Client: The target is a PilZ domain-containing protein from an uncultured Oscillibacter species, possibly just one domain of it. The binder is a nanobody, numbered sequentially along its chain.

Target sequence: MQMKERRKHSRITVNERAWIYHFEESASPSNLEDCLIVDISESGACIQCATCHQEGQPIAFTCQEIMENGLRPVVGVVMWSRRHAEGCWRHGIQFLGLSTQMLRRIQDQVIRAAGKGPGPDGK

Starting nanobody: EVQLVESGGGLVQPGGSLRLSCAASGRTSSITFMGWFRQAPGQEREFVALIRFSSGRADYSDSAKGRFTISRDNAKNTVYLQMNSLKPEDTGVYFCAALVRDPFWTIYWGQGTQVTVSS

The two are predicted to dock like this:
Amino acid sequence: MQMKERRKHSRITVNERAWIYHFEESASPSNLEDCLIVDISESGACIQCATCHQEGQPIAFTCQEIMENGLRPVVGVVMWSRRHAEGCWRHGIQFLGLSTQMLRRIQDQVIRAAGKGPGPDGK
Amino acid sequence: EVQLVESGGGLVQPGGSLRLSCAASGRTSSITFMGWFRQAPGQEREFVALIRFSSGRADYSDSAKGRFTISRDNAKNTVYLQMNSLKPEDTGVYFCAALVRDPFWTIYWGQGTQVTVSS
Repeated sequence: MQMKERRKHSRITVNERAWIYHFEESASPSNLEDCLIVDISESGACIQCATCHQEGQPIAFTCQEIMENGLRPVVGVVMWSRRHAEGCWRHGIQFLGLSTQMLRRIQDQVIRAAGKGPGPDGK
Repeated sequence: EVQLVESGGGLVQPGGSLRLSCAASGRTSSITFMGWFRQAPGQEREFVALIRFSSGRADYSDSAKGRFTISRDNAKNTVYLQMNSLKPEDTGVYFCAALVRDPFWTIYWGQGTQVTVSS
């Protein structure tokens, strides 16, 4: 049985472009896959992409905020995967290493977007 | 319920080597992977390496590739991190993590072992 996404405490809808970092054992084919961070919290995120990533798989992703600040990719585990639409899968990710600095930066980005003006460039 | 105990940390000169161990005990039959993360003072915890129990496939951070090797002792649910060519920037507390399905996905962490590379 595939568990539906339950109410997630402290989840913030962000809809931010991101890239899944694919781990590689050998010569490096493309190791980035386009995705969308649908929402994020202190402990996890919902990631949407064209590929279905199986439950229990480790996964890493990055986004512009992470890359621009020299931060390392967020590493987590796929806790569930669910078809959202034609060619579109959503994944619940639980973080393995909590990056409080990264989380704060993403949360700040969401606050700026929700401010709806030229407003809060908190840098 | 799984307990993880790291060992093998210590003080080493640049260019030296250390081998870390992480022993898993308790309800270990459902461990799907184990891995290593590290944290230096004032920095965020970062991924170092992981190894999948089903396939034995390992994955490494860019900073670990070519210098570190993760391996597993199948008989003991013990994972090792062989660290060669150590640099001062490898200094930090190294934490072991395990992913377990029982029946929900649960991540367990060890208490950490200190690695210090003195320059």

What is the site like?

Consultant: It is a patch of strands and loops, where the target's nonpolar F23, P58, V75, V77, M79 and L96 lie among polar residues such as E24, E55 and Q94. The nanobody meets it with both its CDR loops and its framework. Every structure and outcome here is computed by comparing predicted interfaces, and none is measured. Each variant is judged against the incumbent, the best design so far.

Client: Does T32N tend to improve or spoil binding?

Consultant: It tends to spoil predicted binding, so the starting design stays. T32, in CDR1, only grazes the target's G56, and the asparagine variant has no dependable placement on the target. So faint a contact does little to explain the loss.

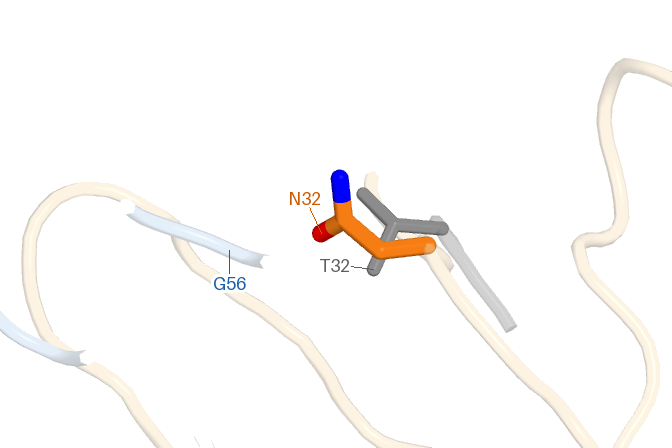
T32N near the target's G56, laid onto the earlier pose, with the old side chain gray, the new one orange and target residues blue. Each close-up shows one of several predicted models, with close polar atoms joined by dashes; only those that persist from model to model count as bonds in the text.

Client: Which direction does affinity move with P103R?

Consultant: Upward, in the prediction, and this variant becomes the incumbent. Neither proline nor arginine at this CDR3 position keeps a steady contact with the target, so contacts do not explain the gain. Removing proline's backbone constraint may help the loop settle.

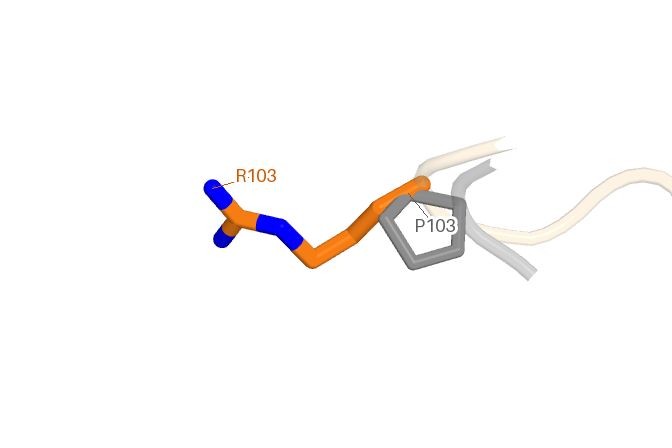
P103R, with no target residue near enough to be drawn.

Client: Does R57K+W105P outperform the incumbent?

Consultant: No, it is predicted to underperform badly and is dropped. In the incumbent, R57 of CDR2 forms a salt bridge with the target's E24, while W105 of CDR3 lies against the target's E55, G56 and M79. The variant cannot be placed reliably. Lysine keeps the charge but changes reach and hydrogen-bond geometry, and proline removes a broad ring. This pair cannot show which matters.

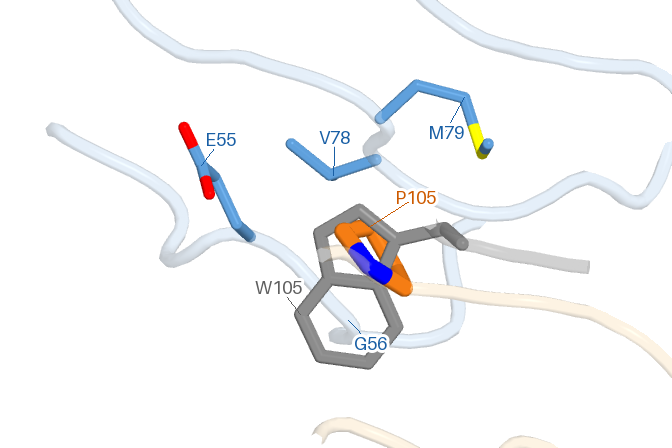
W105P beside the target's E55, G56, V78 and M79.

Client: Does F33Y+R57E weaken or strengthen the grip?

Consultant: It greatly weakens the predicted grip, and neither replacement is kept. F33, in CDR1, rests on the target's P58 and V77, and no clear binding arrangement emerges for the variant. Tyrosine brings a hydroxyl to a nonpolar contact, while glutamate puts a negative charge where R57 pairs with the target's E24. Either could be costly.

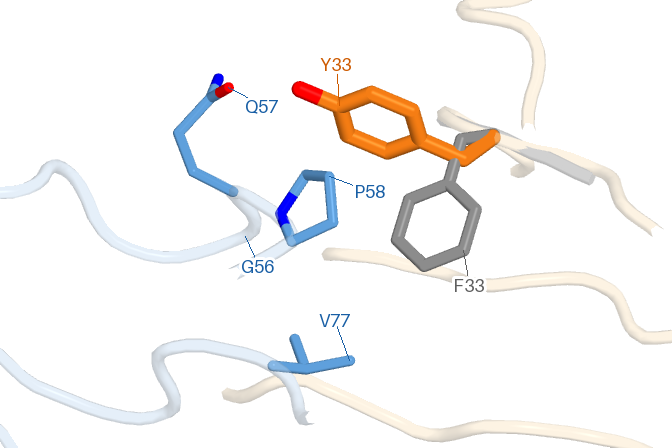
F33Y laid onto the earlier pose, near the target's G56, Q57, P58 and V77.

Client: Might L50G be expected to bind more poorly?

Consultant: Yes, much poorer binding is expected, so leucine stays. L50, in CDR2, presses against the target's P58, and with glycine the complex is left uncertain. Deleting the side chain probably opens a hollow in the nonpolar contact and may also loosen the backbone.

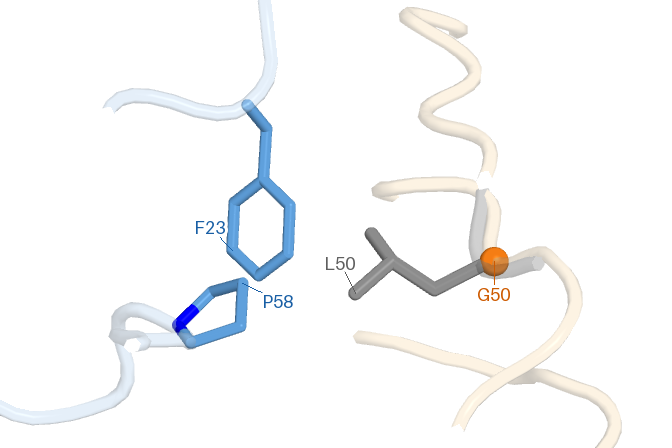
L50G laid onto the earlier pose, beside the target's F23 and P58.

Client: Is F33W+R52F likely to improve binding or spoil it?

Consultant: It improves predicted binding and becomes the incumbent. Where F33 meets the target's P58 and V77, W33 reaches its L96 and hydrogen-bonds to the backbone of its G56. Tryptophan offers a larger ring and an NH donor that phenylalanine lacks. In CDR2, F52 keeps the contact R52 makes with the target's P58, and an uncharged ring plausibly suits proline better.

The framework shifts too. The binder's E44 trades packing against the target's S99 for a hydrogen bond to its backbone, and the binder's R45 meets the target's G97, with a backbone-to-backbone hydrogen bond. The binder's E46 and I107 lose packing against the target's R72 and Q94, respectively. The credit belongs to the two replacements jointly.

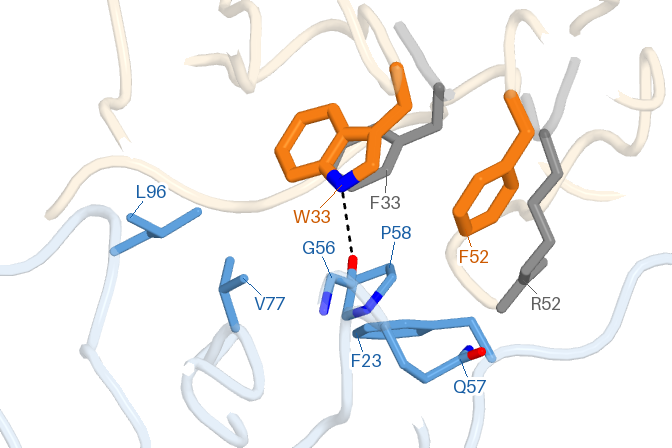
F33W+R52F among the target's F23, G56, Q57, P58, V77 and L96.

Client: Which way does affinity go with L50V+F52Y?

Consultant: Steeply downward, by prediction, so the incumbent stands. The binder's L50 and F52 both cover the target's P58, and the variant finds no convincing fit. Valine shortens one side chain and tyrosine adds a polar tip to the other. A cost for valine would agree with L50G, but the two effects are not separated.

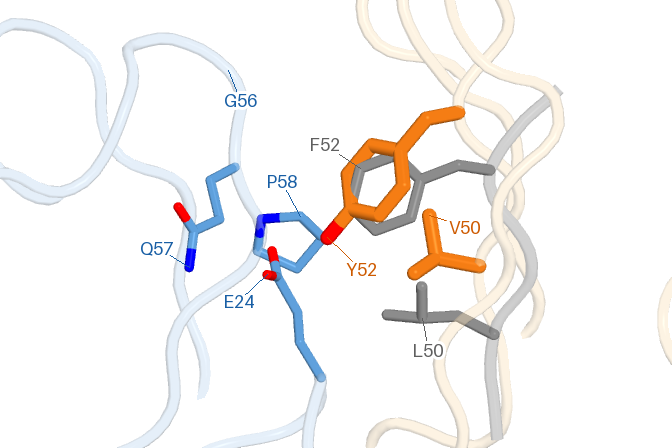
L50V+F52Y near the target's E24, G56, Q57 and P58.

Client: Is it correct to say that D59M+I107T outperforms the incumbent?

Consultant: No, its computed performance is far lower, and it is set aside. D59 of CDR2 lies against the target's F23, and I107 of CDR3 against the target's L96. Their replacements give no trustworthy complex. Methionine might seem a natural partner for an aromatic ring, but it is longer than aspartate and removes a charge. Threonine makes a hydrophobic contact smaller and more polar. Either may be responsible.

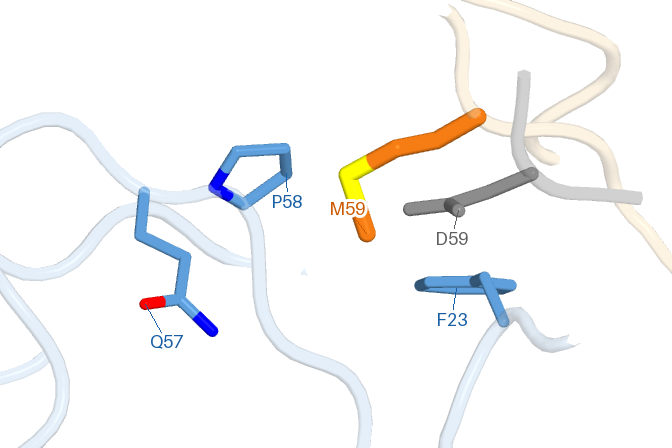
D59M near the target's F23, Q57 and P58.

Client: Does R57E alone weaken or strengthen the grip?

Consultant: It weakens the modelled grip severely, so arginine stays. In this incumbent the binder's R57 only brushes the target's Q57, yet the glutamate variant has no reliable placement. Given the earlier salt bridge, repulsion from the target's E24 is a reasonable inference. R57E could therefore account for the F33Y+R57E result, which leaves tyrosine's own effect unknown.

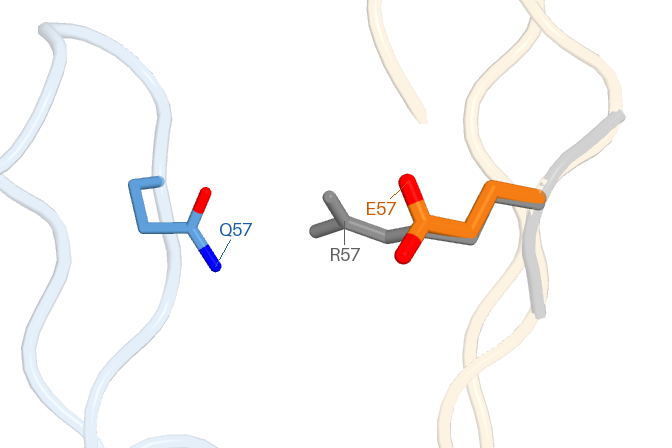
R57E laid onto the earlier pose, near the target's Q57.

Client: Should A58Y+D59M be expected to bind more poorly?

Consultant: Yes, far more poorly, and neither is carried forward. The binder's A58, in CDR2, has no lasting target contact, while its D59 touches the target's F23. How the variant would sit is unresolved. Both variants containing D59M fare badly, which casts suspicion on it, but each carries another replacement.

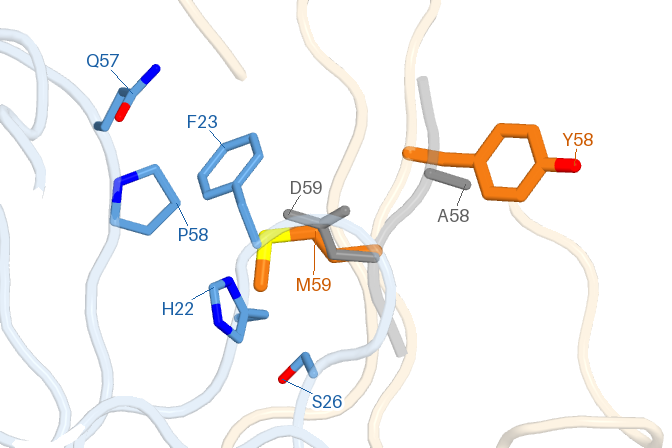
A58Y+D59M near the target's H22, F23, S26, Q57 and P58.

Client: Does A58K tend to improve or spoil binding?

Consultant: It spoils predicted binding heavily, so alanine is retained. A58 makes no regular contact with the target, and the lysine variant yields no firm arrangement, so contacts offer no explanation. Perhaps CDR2 needs a small residue here to hold its shape, which would also fit the tyrosine variant.

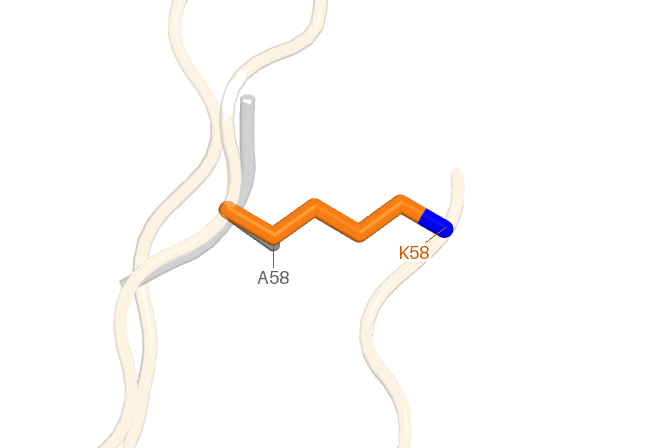
A58K laid onto the earlier pose, with no target residue within drawing range.

Client: Where does affinity move with W105P+I107V?

Consultant: Nowhere much; the prediction stays about level, and the incumbent remains. P105 keeps tryptophan's contacts with the target's E55 and M79 but loses G56, and V107 still meets the target's L96. The binder's R101 gains a hydrogen bond to the backbone of the target's E55, and its L50 reaches the target's F23. The binder's E44 exchanges contact with the target's M102 for S99, and its R45 lets go of the target's G97.

These gains and losses may cancel. Since proline is tolerated here, R57K looks more suspect in R57K+W105P, although the surrounding sequence differs.

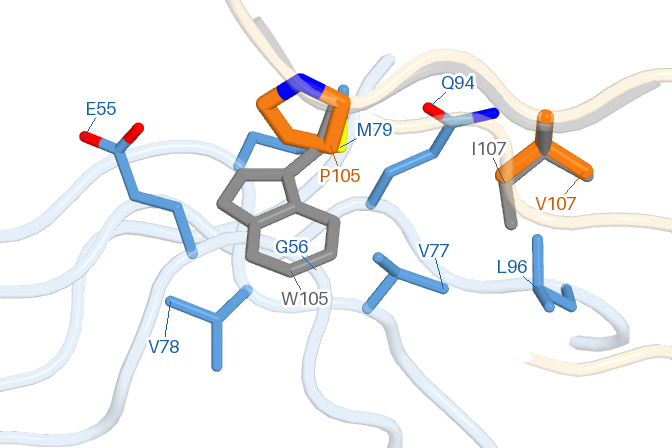
W105P+I107V, with the old binder laid onto the new pose, near the target's E55, G56, V77, M79, Q94 and L96.

Client: Does R101I outperform the incumbent?

Consultant: No, it is predicted to fall far short and is discarded. R101, in CDR3, makes only glancing contact with the target's E55, and the isoleucine variant cannot be positioned with confidence. Arginine may supply a useful positive charge near that glutamate or support the loop, but the contact alone hardly explains so large a loss.

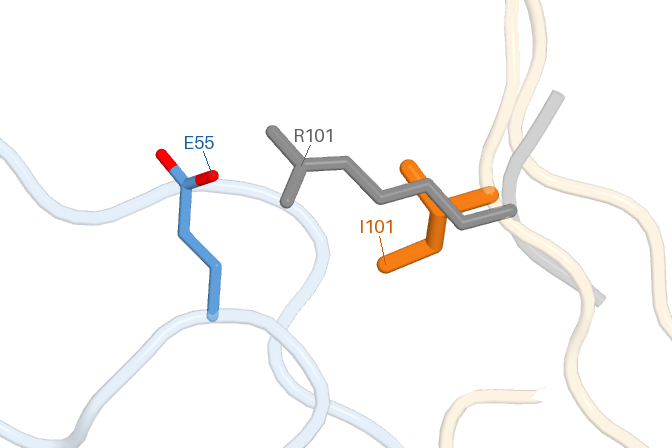
R101I near the target's E55.

Client: Does L99V weaken or strengthen the grip?

Consultant: It strengthens the predicted grip and gives a new incumbent. L99, in CDR3, touches the target's G56 and V77, whereas valine keeps only V77. Meanwhile the binder's I107 gains contact with the target's V77 and Q94. The shorter side chain probably leaves room for that isoleucine to settle against the target.

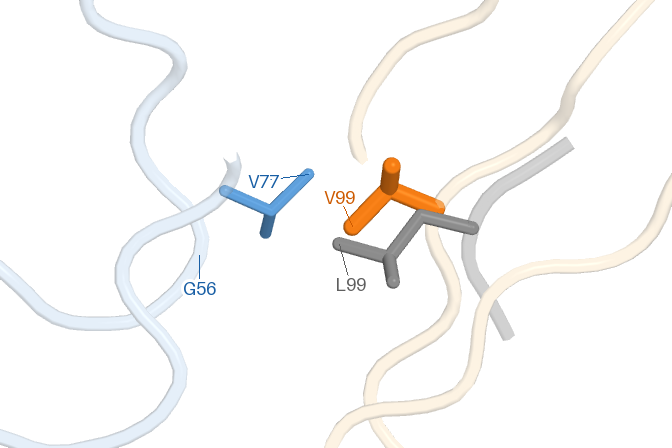
L99V beside the target's G56 and V77.

Client: Might I107V alone be expected to bind more poorly?

Consultant: No, binding should be similar in the prediction, and the incumbent keeps isoleucine. I107 meets the target's V77, Q94 and L96, while valine retains just L96. That suggests a nonpolar contact with L96 matters more than the extra reach.

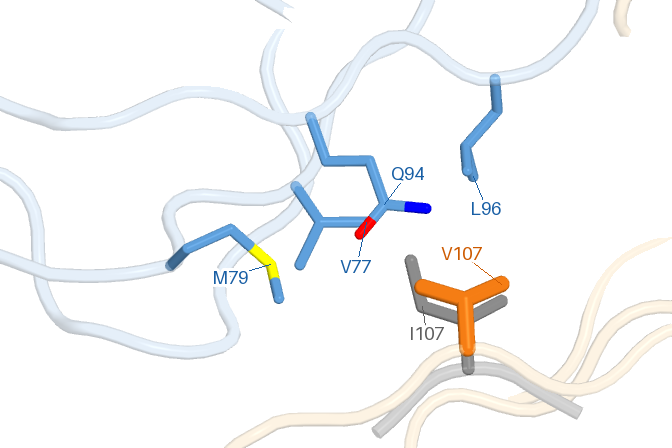
I107V among the target's V77, M79, Q94 and L96.

Client: Which design is best overall?

Consultant: The one carrying F33W+R52F+L99V+P103R. It is predicted to bind far better than the start, with a confidently modelled interface.

Final nanobody: EVQLVESGGGLVQPGGSLRLSCAASGRTSSITWMGWFRQAPGQEREFVALIFFSSGRADYSDSAKGRFTISRDNAKNTVYLQMNSLKPEDTGVYFCAAVVRDRFWTIYWGQGTQVTVSS

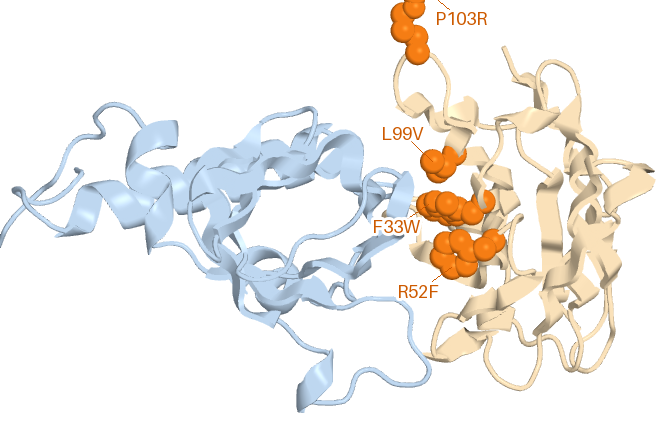
The whole final complex, with the target pale blue, the binder pale orange and side chains that differ from the start as orange spheres.

Client: What does this target want from a binder?

Consultant: The predictions favor nonpolar cover over its F23, P58, V75, V77 and L96. On the binder, that means W33, which also hydrogen-bonds to the backbone of the target's G56, together with L50, F52 and the framework aromatics F37, F47 and W109. CDR3 does best with compact valine at 99 and arginine at 103, and accepts isoleucine or valine at 107. W105 covers the target's E55, G56 and M79, though proline is tolerated alongside V107.

Around that core, the predictions favor the binder's R57 and R101 near the target's E24 and E55, while its E44 and R45 hydrogen-bond to the target's S99 and G97. They argue against asparagine at binder position 32, glycine at 50, glutamate at 57, lysine at 58 and isoleucine at 101, and more tentatively against disturbing D59. Even a residue with little target contact can be costly to replace.